Engineer: The target is a putative KNR4-like cell wall assembly/cell proliferation coordinating protein from Flavobacteriaceae, with this sequence: MNLDEIITHWKKSGIKLNDASSVNEILELEEILKFKFPSSFKYLYSRINGFKDYDSNEHMFTIYPLERIKIEYFDNQNINFIPFCDYLVNSHQIGFSKLDSKIYINYITEKNFNDIVANTFEESLIEIINNSDKIY

The starting design is a 90-residue minibinder: MEFTEEDVEEFERKLRELYREFVAEIEENGEMDRDEINKEFQKLKLEVRDVLEEMLERYAKDKEDIKKIHRIVKDFMEEVREELDRILEQ

Folding the sequences together gives this model.
Amino acid sequence: MNLDEIITHWKKSGIKLNDASSVNEILELEEILKFKFPSSFKYLYSRINGFKDYDSNEHMFTIYPLERIKIEYFDNQNINFIPFCDYLVNSHQIGFSKLDSKIYINYITEKNFNDIVANTFEESLIEIINNSDKIY
Amino acid sequence: MEFTEEDVEEFERKLRELYREFVAEIEENGEMDRDEINKEFQKLKLEVRDVLEEMLERYAKDKEDIKKIHRIVKDFMEEVREELDRILEQ
């Protein structure tokens, strides 16, 4: 399943998606976060800007729009974690580690994150769509 | 505090009460359309999140507890989704 198929899957599932982000919005966020997003992330957000209005998939996961990524990053205690997804309205988050660019779970009751979801952004989206045990 | 089998039973009981309230609201107002049912479902999601957060804050001491609490909620939400599908199918 590639990124275009992932977007089609979300639309077919009835998930409301925000319109595309601009290249400038993505670059501005990279500057603010001091982090370079992988090309798969930039591809996705150039086509859709996360889920609209706190919508979620059938397993209660939400993909954040860019503005919410920024808000949630600064609300986190660990400056090395960049969240782009949550379960059940922020019960736990899935995001990048700035240290190795891999995808981790960040639990609200822990100060540090060490639970890997996937090595790449695209793989993590597939884990989320498949409702993998790795995302809980 | 220690997360015991009695705590699990209480947690599951709280979740089942939320589900019964959700079903009762839908059945009491038998004229709800799909959008109104989805609105009640969003309300249920927030209520379940609040109970989940309470359980994590009160009982979760380590990763094993965190994962156990999340699995209970995962199984519950899957059951709710199945029941919601039946309700919408009529």
């Amino acid at each position: 399943m590639n990124l275009d198929e992932i977007i089609t899957h979300w639309k077919k599932s009835g998930i409301k998606l925000n319109d595309a982000s601009s290249v400038n919005e993505i670059l501005e966020l990279e500057e603010i976060l001091k982090f370079k997003f992988p090309s798969s992330f930039k591809y996705l957000y150039s086509r859709i800007n996360g889920f609209k209005d706190y919508d979620s998939n059938e397993h209660m996961f939400t993909i954040y729009p860019l503005e919410r990524i920024k808000i949630e990053y600064f609300d986190n205690q660990n400056i090395n974690f960049i969240p782009f997804c949550d379960y059940l309205v922020n019960s736990h988050q899935i995001g990048f580690s700035k240290l190795d660019s891999k995808i981790y779970i960040n639990y609200i009751t822990e100060k540090n994150f060490n639970d890997i979801v996937a090595n790449t952004f695209e793989e993590s989206l597939i884990e989320i769509i498949n409702n993998s045990d790795k995302i809980y | 505090m220690e997360f015991t089998e009695e705590d699990v039973e209480e947690f599951e009981r709280k979740l089942r009460e939320l589900y019964r309230e959700f079903v009762a609201e839908i059945e009491e107002n038998g004229e709800m359309d799909r959008d109104e049912i989805n609105k009640e479902f969003q309300k249920l999601k927030l209520e379940v999140r609040d109970v989940l957060e309470e359980m994590l804050e009160r009982y979760a001491k380590d990763k094993e507890d965190i994962k156990k609490i999340h699995r209970i909620v995962k199984d519950f939400m899957e059951e709710v989704r199945e029941e919601l599908d039946r309700i919408l199918e009529q």

Where do they meet?

Analyst: The binder's second and third helices lie against target strand residues Tyr87 and His92 and loop residues including Met60, Leu88, Val89 and Tyr107. All structures and outcomes here are computed, not measured. Each variant is compared with the baseline, the best design so far.

Engineer: Binder Leu46, in helix 2, rests on target Val89. Is leucine 46 to phenylalanine a gain or a loss for binding?

Analyst: Seemingly neither; the prediction is a wash. The ring rests on the same valine, so the extra bulk appears tolerated but unrewarded. The baseline stays.

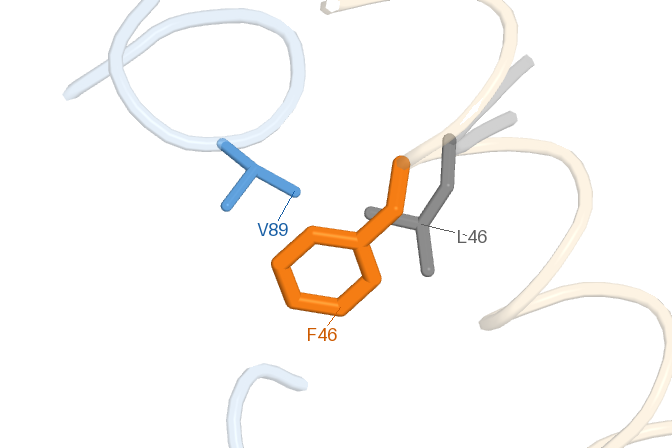
Leucine 46 to phenylalanine beside target Val89, with old side chains gray, new ones orange and target residues blue. Here and below, any dashes link polar atoms that lie close in one sampled model; the text follows the consensus of the predictions, so the two can differ.

Engineer: In helix 3, Ile66 touches target Tyr107 and Glu110, while His70 meets target Tyr87 and Tyr107 and hydrogen-bonds to His92. Isoleucine 66 to leucine with histidine 70 to asparagine would impair recognition. True?

Analyst: True, predicted recognition is impaired. Leu66 meets target Tyr107 and Thr109, and Asn70 hydrogen-bonds to Ser91 and His92. But the binder shifts, and helix 2 gives up packing against target Met60, Leu88 and Val89, which may outweigh the new bonds. Neither substitution can be blamed alone.

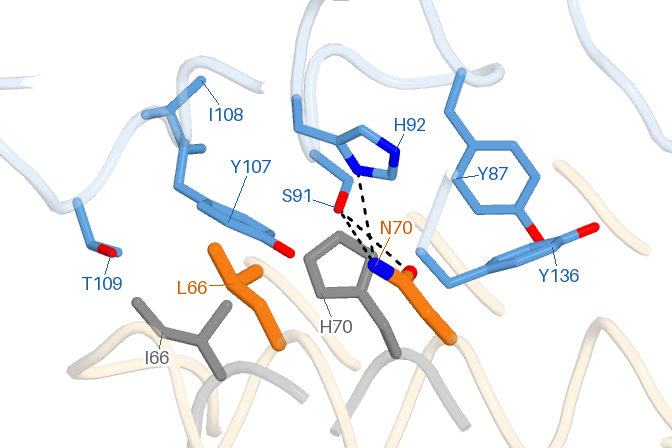
Isoleucine 66 to leucine and histidine 70 to asparagine near target Tyr87, Ser91, His92 and Tyr107.

Engineer: Leu56, in helix 2, grazes target Thr109. What's the likely effect of leucine 56 to tyrosine?

Analyst: Likely a loss in computed binding. Tyrosine settles against Thr109, but binder Arg49, Lys63 and Ile66 each lose a contact. The ring may disturb the surrounding fit.

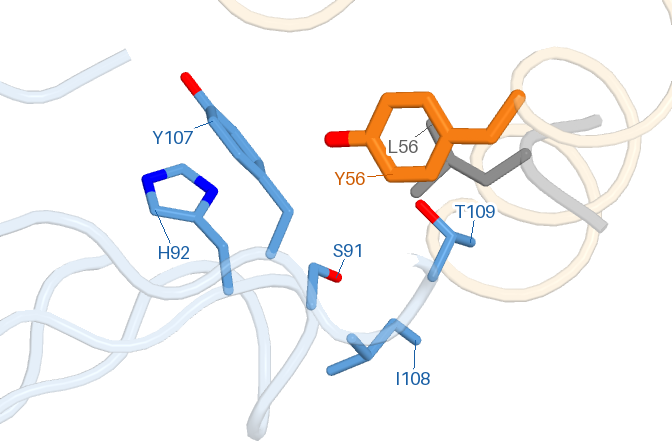
Leucine 56 to tyrosine near target Tyr107, Ile108 and Thr109.

Engineer: The baseline still has His70 against target Tyr87, His92 and Tyr107. Is histidine 70 to glutamine a gain or a loss?

Analyst: A predicted gain, and it becomes the baseline. Gln70 hydrogen-bonds to target Ser91 and His92 and lies against Tyr87 and Leu88. Its flexible chain plausibly combines polar bonding with packing better than the ring does. The binder shifts too, bringing helix 2 onto target Asp53 and Tyr54 and away from Met60.

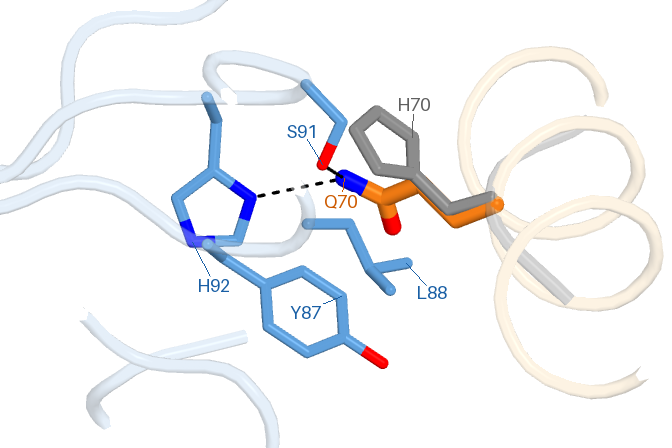
Histidine 70 to glutamine with target Tyr87, Leu88, Ser91 and His92, the old binder overlaid on the new pose.

Engineer: Glu78, in helix 3, only brushes target Met60. Glutamate 78 to lysine would impair recognition. True?

Analyst: True, and the predicted loss is large. Lysine brushes Met60 just as lightly, so the contacts don't explain it.

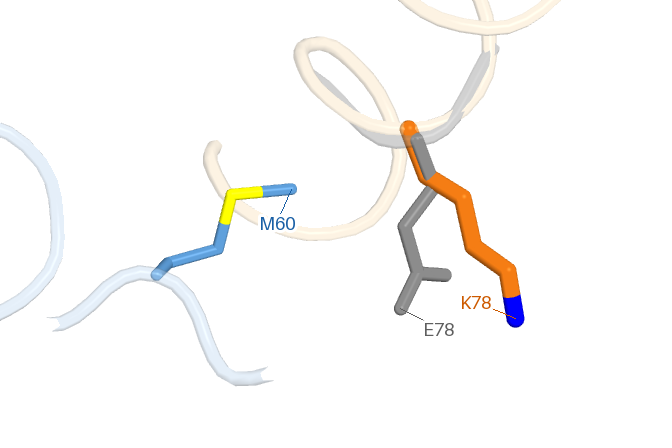
Glutamate 78 to lysine beside target Met60.

Engineer: In helix 2, Lys39 skims target Asp53, and Leu56 now sits against target Ser91 and Ile108. What's the likely effect of lysine 39 to threonine with leucine 56 to phenylalanine?

Analyst: Likely weaker binding, as modelled. Phe56 keeps both neighbours, Thr39 has no stable partner, and binder Glu53 loses its hydrogen bond to target Asn90. Either removing a positive charge near aspartate or adding bulk could be responsible.

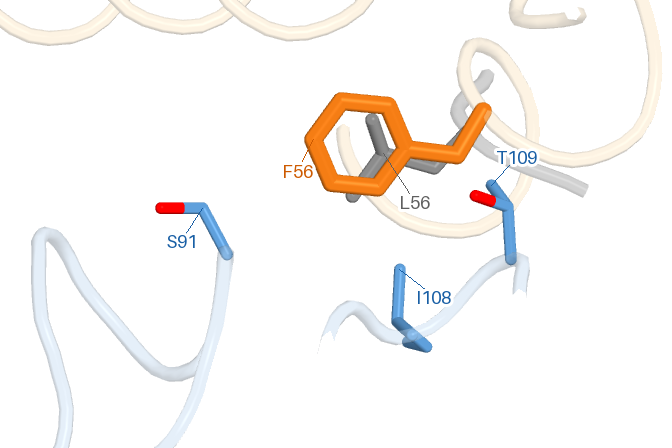
Leucine 56 to phenylalanine near target Ser91, Ile108 and Thr109.

Engineer: Leu52, also in helix 2, lies against target Ser91. Is leucine 52 to tryptophan a gain or a loss?

Analyst: Seemingly a large loss: the prediction no longer places the binder reliably. There are no new contacts to trust, but tryptophan is probably too big for this spot.

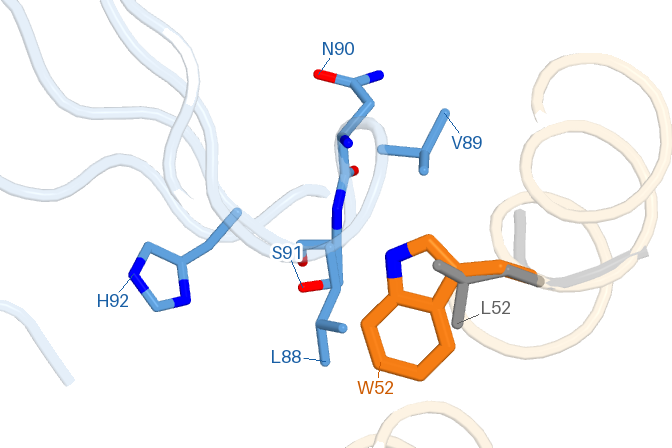
Leucine 52 to tryptophan, overlaid on the earlier pose near target Val89, Asn90 and Ser91.

Engineer: Binder Ile66 leans on target Tyr107. Isoleucine 66 to serine would impair recognition. True?

Analyst: True, predicted recognition falls sharply, with no dependable binding arrangement. Small, polar serine presumably cannot replace a hydrophobic surface against the aromatic ring.

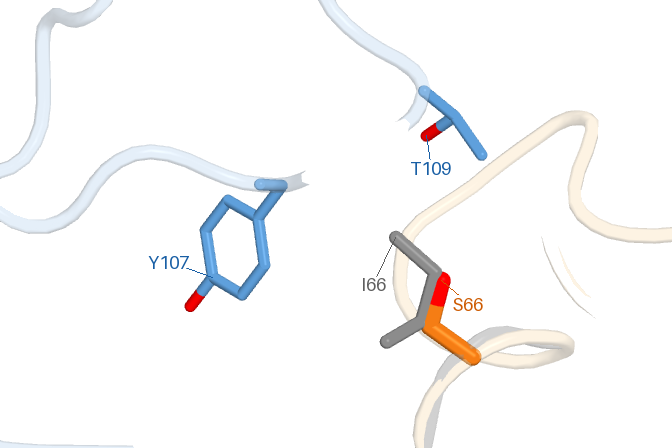
Isoleucine 66 to serine, overlaid on the earlier pose near target Tyr107 and Thr109.

Engineer: Ala60, in the binder's loop, grazes target Thr109, and Gln70 bonds to target Ser91 and His92. What's the likely effect of alanine 60 to proline with glutamine 70 to arginine?

Analyst: Likely a large loss in predicted binding, and the binder's placement becomes uncertain. Arginine may be too long for glutamine's site, or proline may distort the loop; this variant cannot separate the two.

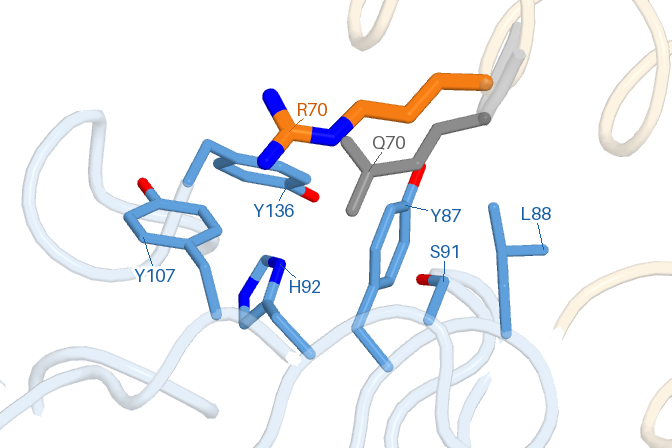
Glutamine 70 to arginine, overlaid on the earlier pose near target Tyr87, Ser91 and His92.

Engineer: Gln42, in helix 2, touches target Asp53 and Tyr54. Is glutamine 42 to glutamate a gain or a loss?

Analyst: Seemingly neither, as computed, so glutamine stays. Glutamate loses Tyr54 and puts a negative charge near Asp53 at no apparent cost, perhaps because water screens the charges.

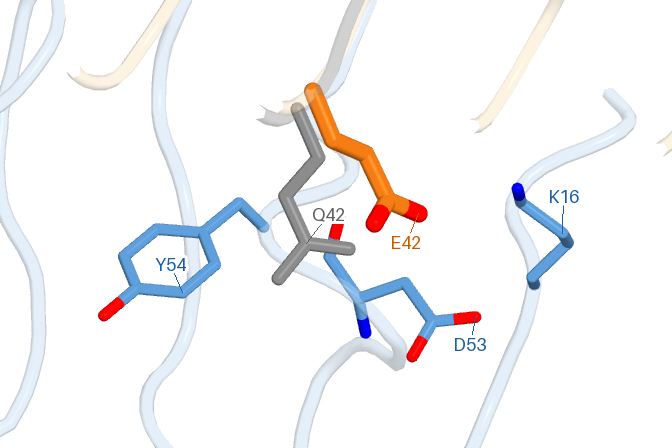
Glutamine 42 to glutamate near target Lys16, Asp53 and Tyr54.

Engineer: Binder Glu53, in helix 2, hydrogen-bonds to target Asn90. Glutamate 53 to aspartate would impair recognition. True?

Analyst: True, recognition is expected to weaken. Aspartate, one carbon shorter, hardly reaches Asn90, and it also favors helices less. Either could matter, and a salt bridge gained between binder Lys63 and target Glu110 doesn't compensate.

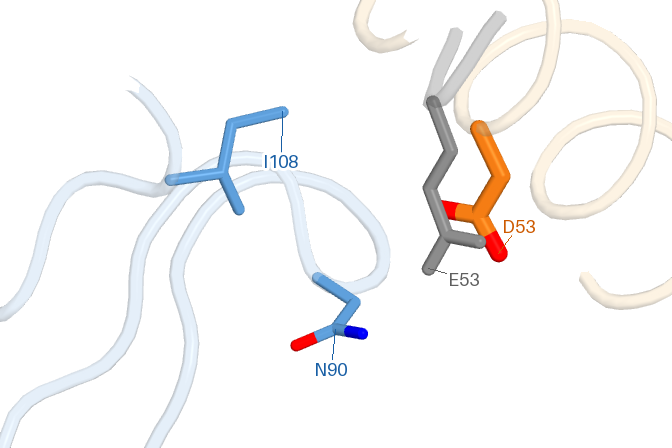
Glutamate 53 to aspartate near target Asn90 and Ile108.

Engineer: Lys74, in helix 3, rests on target Leu88. What's the likely effect of lysine 74 to leucine?

Analyst: Likely no real change in predicted binding, and lysine stays. Leucine makes the same contact, suggesting that lysine's hydrocarbon stem already does the job.

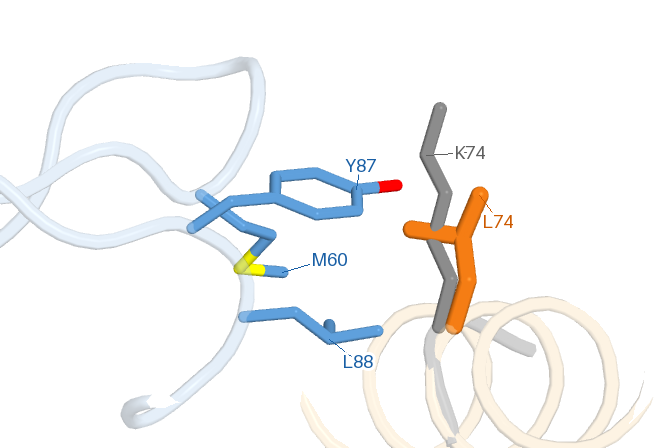
Lysine 74 to leucine near target Met60, Tyr87 and Leu88.

Engineer: Binder Glu53 bonds to target Asn90, and Leu56 touches target Ser91 and Ile108. Is glutamate 53 to glutamine with leucine 56 to valine a gain or a loss?

Analyst: A large predicted loss. Gln53 scarcely meets Asn90, Val56 keeps only Ile108, and binder Arg49 loses its salt bridge to target Glu72. Valine's shorter reach and poorer helix preference may contribute, but neither substitution is isolated.

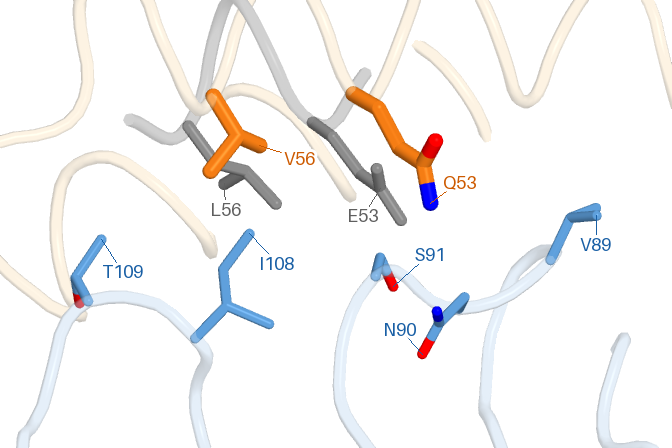
Glutamate 53 to glutamine and leucine 56 to valine near target Asn90, Ser91 and Ile108.

Engineer: Arg49, in helix 2, touches target Val89 and Asn90 and pairs with Glu72, close to the like-charged Arg68. Leu56 still meets target Ser91 and Ile108. Arginine 49 to lysine with leucine 56 to proline would impair recognition. True?

Analyst: True, severely so in the prediction. The binder sits differently, and neither new residue holds a lasting contact. Proline tends to break helices, making it the natural suspect, though lysine may share the blame.

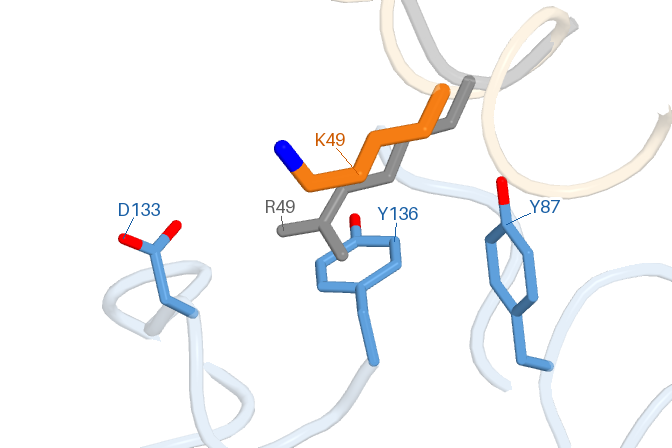
Arginine 49 to lysine near target Tyr87, Asp133 and Tyr136, the old binder overlaid on the new pose.

Engineer: Leu84, in helix 3, has no consistent contact with the target. What's the likely effect of leucine 84 to arginine?

Analyst: Likely a gain in computed binding, and this becomes the baseline. Arginine has no consistent contact either, so any benefit is presumably indirect. Binder Lys45 gains packing on target Val89 and Lys63 pairs with target Glu110, while binder Glu53's bond to Asn90 disappears, so that bond seems dispensable.

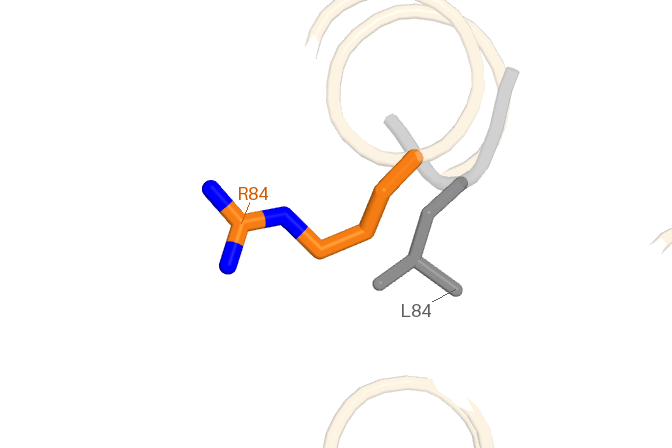
Leucine 84 to arginine, with no target residue near enough to draw.

Engineer: Lys61, in the binder's loop, brushes target Thr109. Arg81, in helix 3, touches target Glu58 and Met60 and hydrogen-bonds to Glu58's backbone. Is lysine 61 to aspartate with arginine 81 to lysine a gain or a loss?

Analyst: Seemingly a large loss, as modelled. Asp61 has no steady partner, and Lys81 bonds to target Ser56's backbone instead. Binder Lys63 loses target Tyr107 and Glu110, and Leu52 loses Val89. The reversed loop charge or the missing guanidinium group could each unsettle the fit.

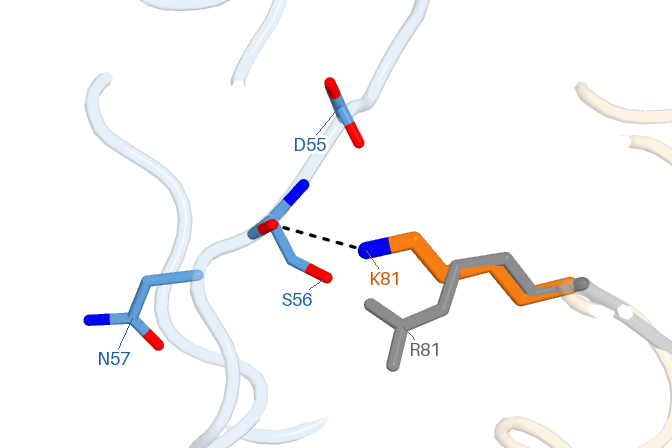
Arginine 81 to lysine near target Asp55, Ser56 and Asn57, the old binder overlaid on the new pose.

Engineer: Binder Gln42 touches target Asp53 and Tyr54, and Arg49 rests on target Val89 near Arg68. Glutamine 42 to tyrosine with arginine 49 to glutamate would impair recognition. True?

Analyst: Not true; predicted recognition improves, and both substitutions are kept. Tyr42 lies against the same two residues. Glu49 forms a salt bridge with target Arg68, hydrogen-bonds to Asn90 and touches Tyr54 and Val89, though it is near the negative Glu72. Turning repulsion from Arg68 into attraction plausibly helps, as might the aromatic ring, but the credit cannot be divided.

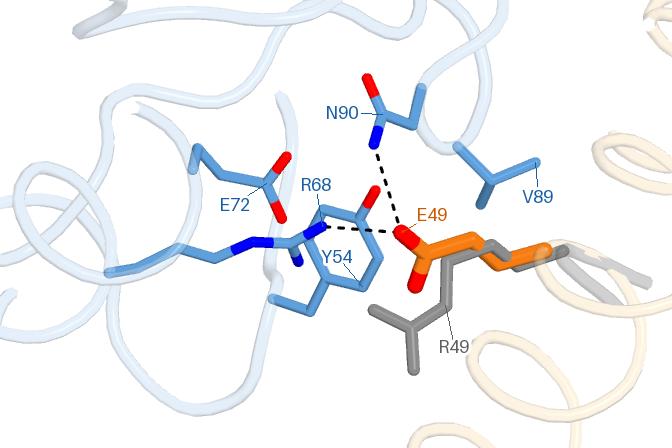
Arginine 49 to glutamate near target Tyr54, Arg68, Glu72, Val89 and Asn90.

Engineer: Which design is best overall?

Analyst: That one, carrying Tyr42, Glu49, Gln70 and Arg84. It is predicted to bind far better than the start, with a confidently modelled interface. Its sequence is: MEFTEEDVEEFERKLRELYREFVAEIEENGEMDRDEINKEFYKLKLEVEDVLEEMLERYAKDKEDIKKIQRIVKDFMEEVREERDRILEQ

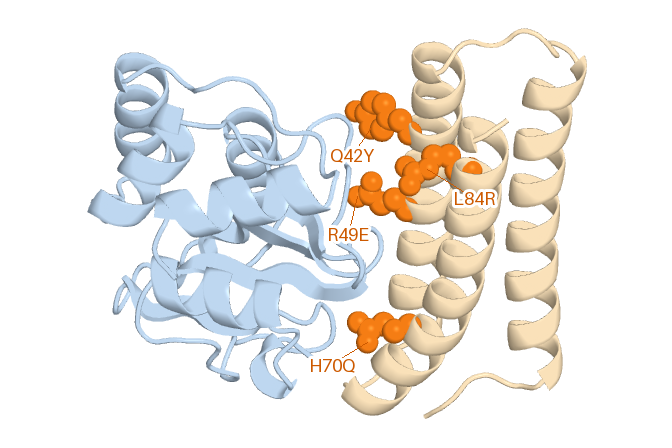
The final complex, target pale blue and binder pale orange, with side chains that differ from the start as orange spheres.

Engineer: What does this target want from a binder?

Analyst: The predictions favor glutamine at binder position 70, bonding to target Ser91 and His92, with medium-sized hydrophobic residues nearby: leucines at 52 and 56 against target Val89, Ser91 and Ile108, and isoleucine at 66 against Tyr107. They favor Tyr42 and Glu49 as a pair, facing target Tyr54 and Arg68. The best model also has binder Lys39 paired with target Asp53, Lys63 with Glu110 and Asp115, and Arg81 bonded to Glu58's backbone. Arginine at 84 is favored without a clear structural reason, and positions 46 and 74 each tolerate another side chain with a hydrophobic surface.

They disfavor tryptophan at 52, tyrosine at 56, serine at 66, aspartate at 53 and lysine at 78. Prolines at 56 and 60 also look risky, though each appears only alongside another substitution.